The starting design was an antibody Fv, modelled against several helices and a loop of the phage tail assembly chaperone protein (TAC) from Bacillota.

Starting design: VH: QVQLVQSGAEVKKPGASVKVSCKAFGYTFTDYDIHWVRQAPGQGLEWVGWIDPENGKTKYAQKFQGRVTMTRDTSISTAYMELSRLRSDDTAVYYCARMNYGDEYGSFDVWGQGTMVTVSS VL: DIQMTQSPSSVSASVGDRVTIACRASQDLYGELNWYQQRPGKAPQLLIYAASNLHSGVPSRFSGSGSGTDFTLTINSLQPEDFATYYCQQFFRLPLTFGGGTKLEIK

Target: MRYTEFKVGDNEYKLRLAANEMVNIEKKIGANILDIFMKEGQIPTMEELLMVLHGSLQKFQHNITLADTYDIYDEYVDDGGTFEDLIEVIIDVFEVSGFFKKEDLEEGKKKLEESQKKKSK

The predicted pose of the binder on its target:
């Protein structure tokens, strides 16, 4: 089963976002989660980020509450992690959970870089 | 139909122990945590703790730590709560409840009928 | 621990009335609040989950609202079977805690 490894302190978490968890989060937020995390010019709120992290913990660690997830974030920062680092972890969670293919993201980045070079000349 | 059926009423003296059973029907017992909640006569509801039937992991409210033990027998789909060193203020109805981890995440969607435990000298 | 305060502690009402019950938390719950109904001599039953969502099979005369620390259960057009005690319950943080209850009595 595919998952993203997420180490915080002495703990090793497995992250996977199930479809029902994604639907539940979107109902709470009232917006498309992929857009919030992946659309250029958008930055998730702390609440949005930690709701997604909480949902991503449920598949393998269902006993973790939302309050626990806030504590996990604080420990992650104590380990030297950042808000932006966690966004990148969540993007990897979306890929392993089947919301997009990593190859398609990398191909899109290549095409964009090539396009920008042509325009600047 | 999904239901939880508890053992019958108990009368105990101070200092004794009581063990209440909660048998699950109509669903996969190991898929849902079982929580225990008590209600003293004429009073509100108080959370005691939970057990994960799949692996036997537990968490107890601090008030009960050291006096409560939650176990399960997966072969007969039954959870147990044992409370030791009983006092008169442990007199209450003890409920088991199933925690929903699906569409109604975080709710107690199924409750047992309750078990009256009376502690008197 | 998160303190849950319900008001009023009791209310008298007639069949057909609209009743509103308040629940206040000692800290933000981020919508992680449930409502239960308990009829005399019976176990509690789920009414509302995650602040505003009806549990399967609950009549539409029940509704929940609120956010942050302040939540409300509303019963429109009270029916005879609605005379019971109502509890809010937070699931944001362990230990899980309940409000003190609101007893709804026939006038």

Nothing was measured experimentally; all structures and binding effects were computational predictions. Antibody residues carry H: (heavy) or L: (light) and are numbered sequentially along each chain, while target residues have no prefix.

On the heavy side, H:Asp33 hydrogen-bonded to His62, H:Tyr101 leaned on that histidine, and H:Trp50 lay against Asn63. H:Tyr105 rested on His54 and Gln58, with a hydrogen bond to the former. On the light side, L:Tyr30 met Glu47 and Tyr70, and L:Glu32 formed a salt bridge with Lys28 while touching Leu66. L:Phe92 covered Leu66 and Ala67, and L:Arg93 also reached Ala67.

The first candidate changed L:glutamate 32 to aspartate and L:phenylalanine 92 to histidine, and was predicted to be strongly deleterious. No reliable binding pose emerged. Aspartate keeps the charge but has less reach toward Lys28, and histidine offers a more polar surface to Leu66 and Ala67. Either could have been responsible, and the starting design remained the incumbent, the best so far.

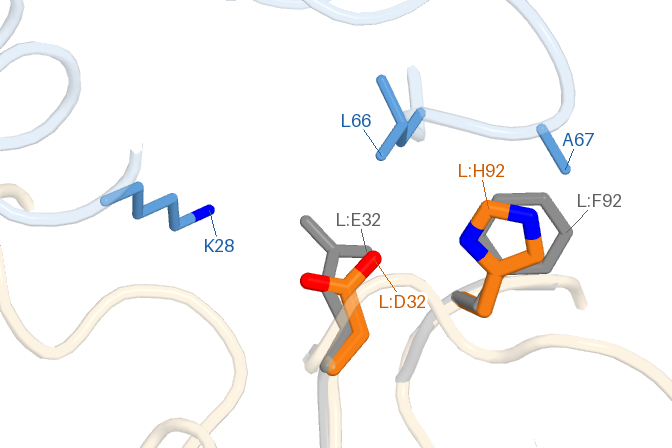
L:Glutamate 32 to aspartate and L:phenylalanine 92 to histidine, overlaid on the earlier pose, with old side chains gray, new ones orange, and target Lys28, Leu66 and Ala67 blue. The close-ups each come from a single predicted structure, whose polar contacts are dashed; a bond that most other predictions lack is treated as absent in the text.

Changing H:lysine 57 to valine was predicted to be deleterious. The lysine had only grazed Asn63, and valine made no lasting target contact. So small a difference did not readily explain the result.

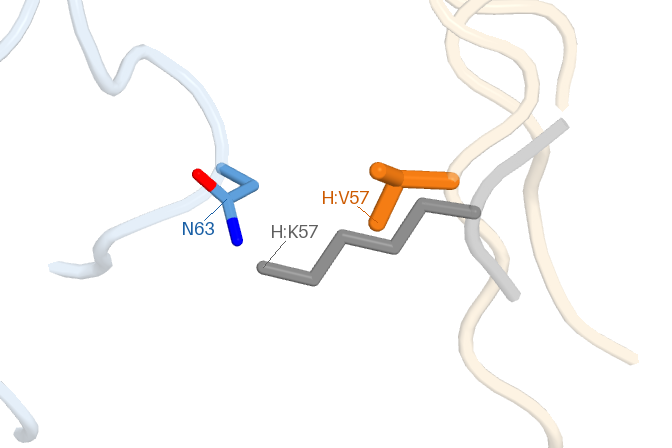
H:Lysine 57 to valine, with Asn63.

For L:glutamate 32 to asparagine, the predicted effect was strongly deleterious. The glutamate had paired with Lys28 and touched Leu66, whereas this candidate could not be confidently placed. Asparagine is shorter and uncharged, so this single replacement suggested that reach, charge or both mattered here.

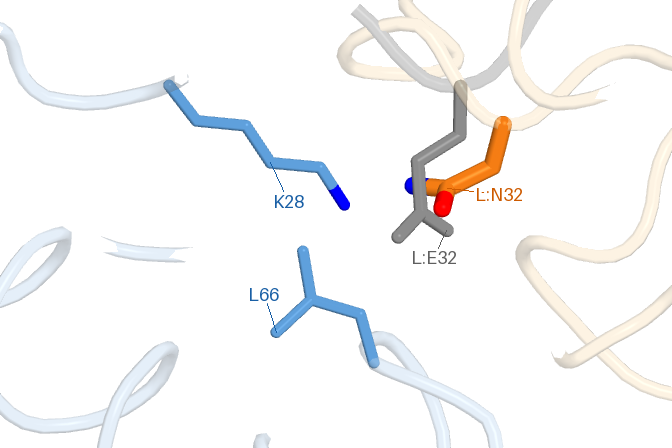
L:Glutamate 32 to asparagine, with Lys28 and Leu66.

The replacement of L:leucine 94 to tyrosine was predicted to be beneficial, and this candidate became the incumbent. Leucine had scarcely reached Thr65. Tyrosine lay against it and hydrogen-bonded to the backbone of Asn63, while the backbone of L:Phe92 gained a bond to Thr65. A ring tipped with a hydroxyl probably suited this loop by supplying both surface and a polar partner.

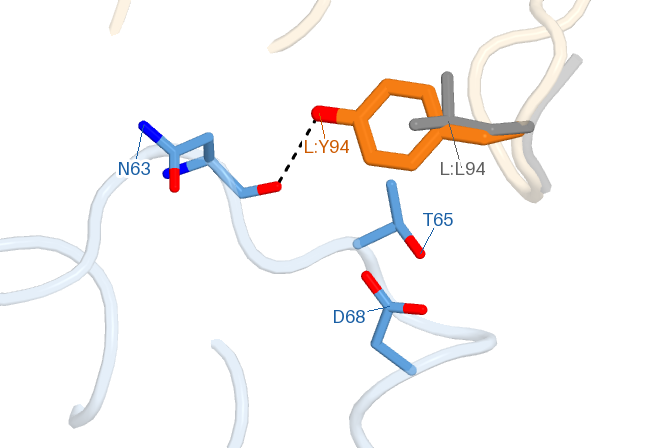
L:Leucine 94 to tyrosine, with Asn63, Thr65 and Asp68.

The next candidate combined H:glycine 102 to aspartate, L:phenylalanine 92 to arginine and L:arginine 93 to leucine. Together they were predicted to be strongly deleterious, and they left the pose uncertain. The glycine had sat close to Asn20, Glu21 and Asn24, where an added carboxylate might be crowded or repelled. Arginine put a charge where phenylalanine had covered nonpolar Leu66 and Ala67, and leucine altered another contact with Ala67. Their separate costs were unknown.

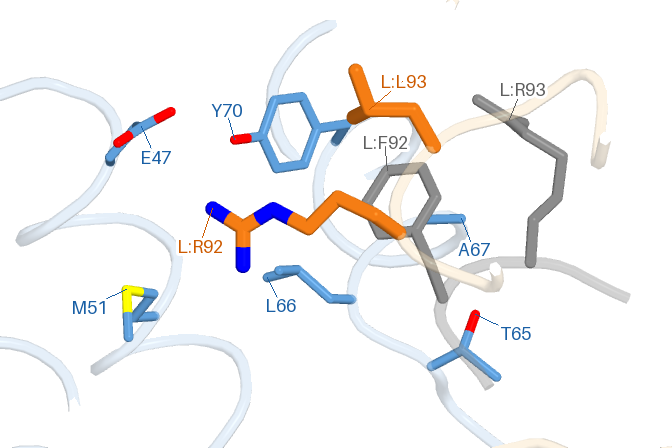
L:Phenylalanine 92 to arginine and L:arginine 93 to leucine, with target residues including Thr65, Leu66 and Ala67.

Switching H:aspartate 33 to lysine was predicted to be roughly neutral, so the incumbent stayed. Aspartate had hydrogen-bonded to His62 and Asn63. In a shifted pose, lysine lay against Asn63, bonded to its backbone and formed a salt bridge with Asp68. H:Asp31 and H:Lys59 also gained polar contacts, but H:Trp50 left Asn63 and L:Phe92 lost its backbone bonds to Thr65 and Ala67. The gains and losses apparently cancelled.

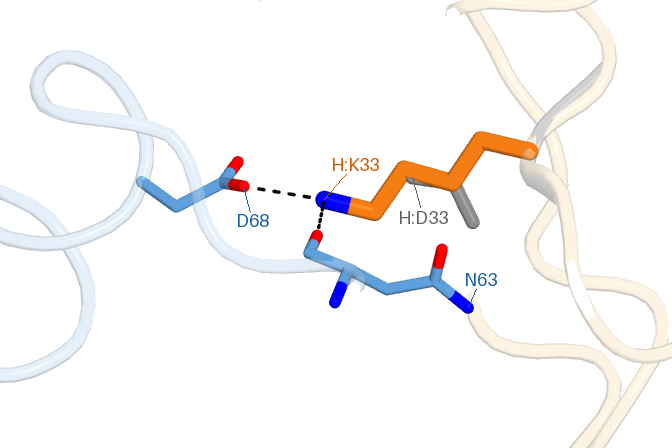
H:Aspartate 33 to lysine, with Asn63 and Asp68 and the old binder overlaid on the new pose.

A candidate carrying H:tryptophan 50 to tyrosine, H:tyrosine 105 to leucine and L:tyrosine 94 to serine was predicted to be strongly deleterious. It had no dependable pose. Each replacement shrank an aromatic side chain that had touched the target: H:Trp50 at Asn63, H:Tyr105 at His54 and Gln58, and L:Tyr94 at Asn63 and Thr65. The combined loss of surface and hydrogen bonds was a plausible cause.

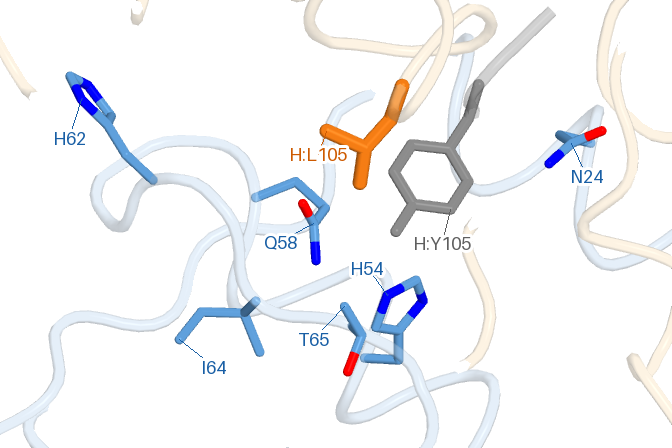
H:Tyrosine 105 to leucine, with target residues including Asn24, His54 and Gln58.

When H:tyrosine 101 to lysine was combined with H:glycine 102 to serine and L:tyrosine 94 to histidine, the prediction was strongly deleterious. The new contacts could not be established. The candidate had given up the ring against His62, added a side chain near Glu21 and removed the tyrosine that reached the Asn63 backbone, any of which might have hurt.

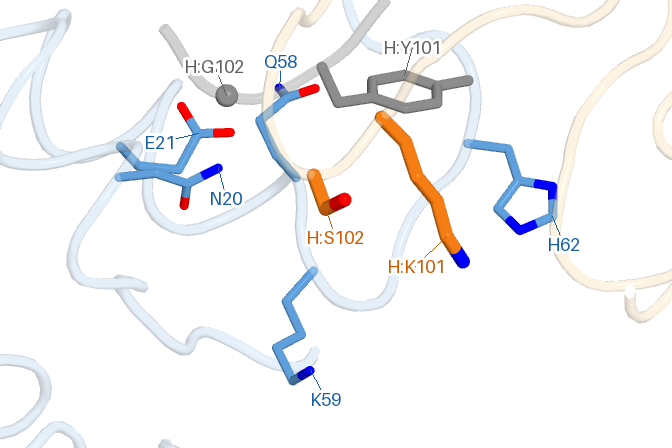
H:Tyrosine 101 to lysine and H:glycine 102 to serine, with Asn20, Glu21, Gln58, Lys59 and His62.

Pairing H:methionine 99 to arginine with L:tyrosine 30 to leucine was predicted to be beneficial, and both were carried forward. Methionine had made no consistent contact, whereas arginine, a long hydrogen-bond donor, reached the backbone of His62. In the incumbent, L:Tyr30 had rested on Glu47 and Leu66. Leucine settled against Leu66 and Tyr70, suitable neighbours for a nonpolar side chain, and its backbone bonded to Lys28. Either site could have supplied the gain.

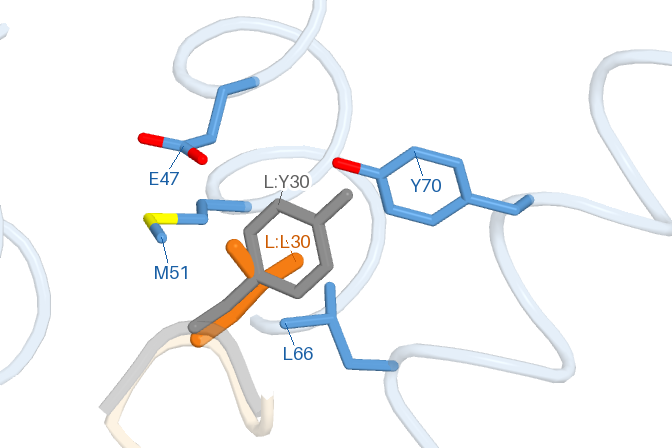
L:Tyrosine 30 to leucine, with Glu47, Met51, Leu66 and Tyr70.

Next came H:asparagine 100 to serine, H:glutamate 104 to tyrosine and L:arginine 93 to lysine. The set was predicted to be beneficial and passed into the incumbent. H:Glu104 had brushed Asn24, but neither new heavy-chain residue held a target contact, and lysine touched Ala67 as arginine had. Elsewhere, the backbone of H:Gly102 gained a hydrogen bond to Glu21. Removing a nearby negative charge may have helped the loop approach that glutamate, although no replacement was tested alone.

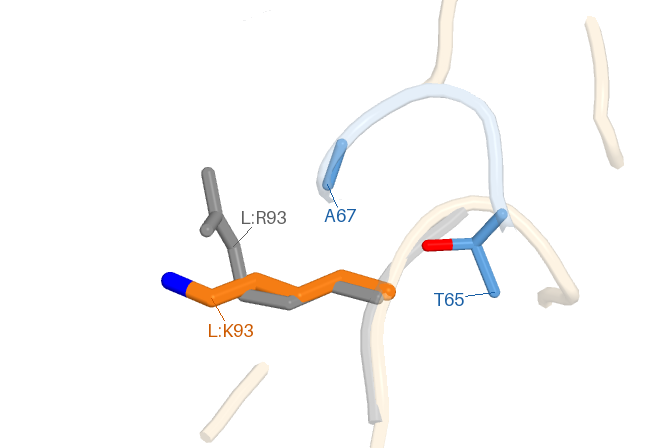
L:Arginine 93 to lysine, with Thr65 and Ala67.

Taking L:tyrosine 94 to tryptophan was predicted to be deleterious. Tryptophan stayed against Thr65 but bonded to Asp68 in place of the Asn63 backbone. Across the interface, H:Gly102 traded its bonds to Glu21 and Asn24 for a bond to Asn20, and H:Tyr101 left Gln58. The bulkier ring seemed to disturb the fit well beyond its own site.

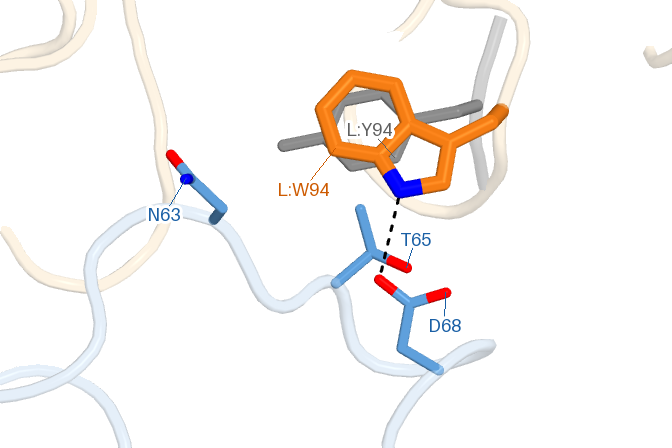
L:Tyrosine 94 to tryptophan, with Asn63, Thr65 and Asp68.

For H:threonine 30 to asparagine, the prediction was deleterious. A faint contact with His62 disappeared, as did the hydrogen bonds from H:Gly102 to Glu21 and from H:Asp103 to Asn20. Other residues gained contacts with Gln58, Lys59 and His62, apparently without compensating. The cost was probably indirect, since the threonine itself had hardly engaged the target.

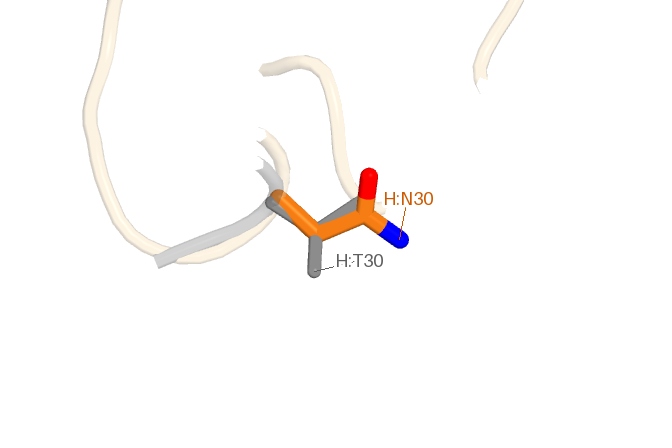
H:Threonine 30 to asparagine, with no target residue near enough to draw.

Another candidate brought together H:tyrosine 101 to valine, H:tyrosine 105 to leucine and L:tyrosine 94 to phenylalanine, and was predicted to be deleterious. Valine only skimmed Gln58, where tyrosine had covered Gln58 and His62. H:Tyr105 had by then come to rest on Asn24 and bond to Lys28; leucine touched Asn20, Glu21 and Asn24 without that bond. Phenylalanine lay against Asn63 and Thr65 but had no hydroxyl for the Asn63 backbone. H:Arg99 and H:Gly102 also lost their bonds, despite gains at H:Asp31 and H:Asp33. Taken together, nonpolar contact seemed a poor substitute for the tyrosines' interactions.

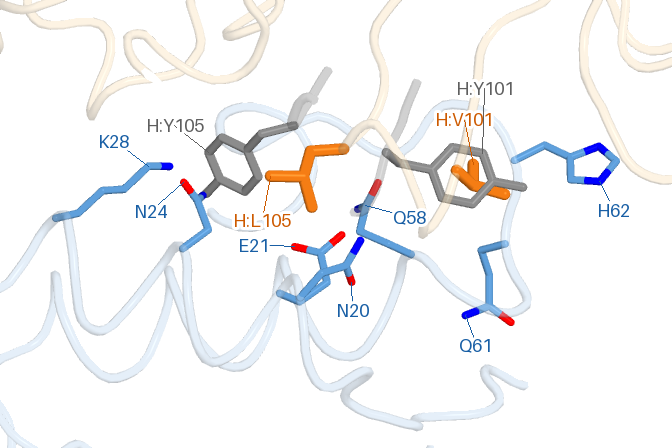
H:Tyrosine 105 to leucine and H:tyrosine 101 to valine, with target residues including Asn24, Lys28, Gln58 and His62.

The combination of H:tryptophan 50 to proline and H:glycine 102 to glutamine was predicted to be strongly deleterious. Proline retained little of the contact with Asn63, and glutamine kept the backbone bond to Asn24 but lost the one to Glu21. Although H:Asp52 and H:Arg99 gained contacts, H:Tyr101 came away from Gln58 and His62, and H:Asp103 lost its bond to Asn20. Glutamine may have crowded the loop, while proline could have distorted its own strand.

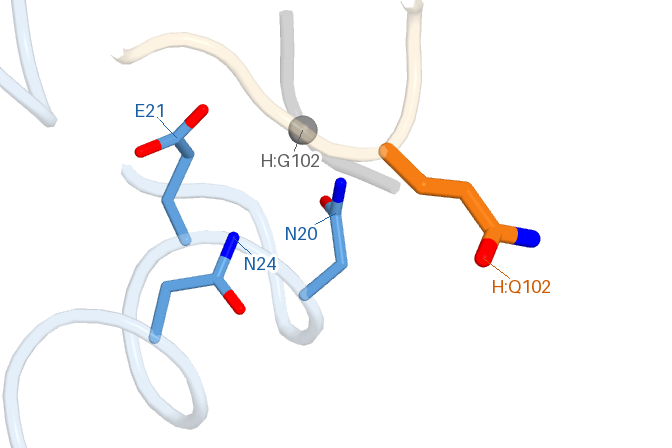
H:Glycine 102 to glutamine, with Asn20, Glu21 and Asn24.

Changing L:leucine 30 to tyrosine, L:glutamate 32 to glutamine and L:phenylalanine 92 to arginine was predicted to be strongly deleterious. No trustworthy pose was found. All the replaced residues had touched Leu66, so its surroundings changed at once. Glutamine also kept glutamate's length without the charge for Lys28, which fitted a role for that salt bridge without isolating it.

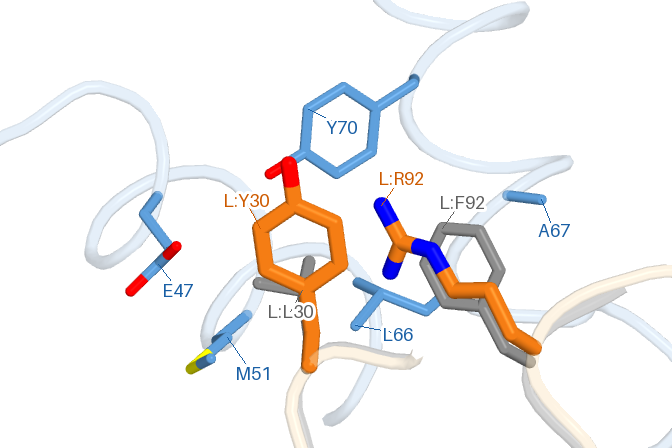
L:Phenylalanine 92 to arginine and L:leucine 30 to tyrosine, overlaid on the earlier pose, with Glu47, Met51, Leu66, Ala67 and Tyr70.

The best design overall carried H:Arg99, H:Ser100, H:Tyr104, L:Leu30, L:Lys93 and L:Tyr94. Relative to the start, these replacements together were predicted to be strongly beneficial, and the interface was modelled with confidence.

Final design: VH: QVQLVQSGAEVKKPGASVKVSCKAFGYTFTDYDIHWVRQAPGQGLEWVGWIDPENGKTKYAQKFQGRVTMTRDTSISTAYMELSRLRSDDTAVYYCARRSYGDYYGSFDVWGQGTMVTVSS VL: DIQMTQSPSSVSASVGDRVTIACRASQDLLGELNWYQQRPGKAPQLLIYAASNLHSGVPSRFSGSGSGTDFTLTINSLQPEDFATYYCQQFFKYPLTFGGGTKLEIK

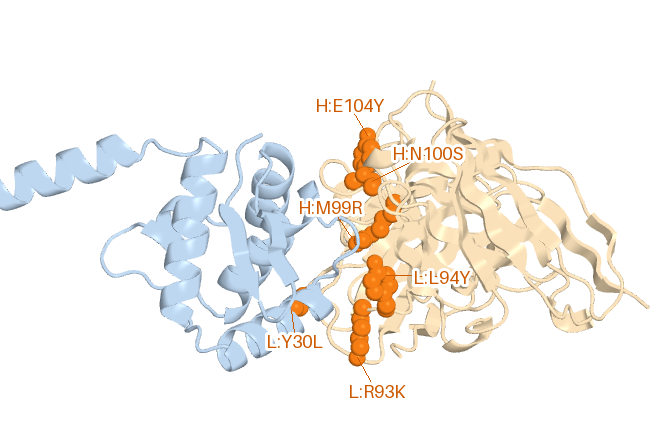
The whole final complex, with the target pale blue, the binder pale orange and side chains that differ from the start as orange spheres.

The predictions favored a binder that combined hydrogen bonds to the target backbone at His62, Asn63 and Ala67 with nonpolar cover around Leu66. On the light chain, that meant a long acidic side chain at L:32 facing Lys28, and tyrosine at L:94, where leucine and tryptophan both did less well. Phenylalanine at L:92 and leucine at L:30 completed this patch, though their support came only from combined replacements.

With the same caution, the favored heavy chain had aromatic side chains at H:50, H:101 and H:105, a long donor at H:99, and glycine at H:102 with its backbone against Glu21 and Asn24. Single replacements also supported keeping H:Thr30 and H:Lys57, despite their faint contacts. The predictions argued against weakening the pairing with Lys28, putting polar or charged groups at L:92, shrinking several aromatic side chains together, or enlarging H:Gly102. New contacts alone were no assurance of a predicted gain, particularly when existing backbone hydrogen bonds were lost in exchange.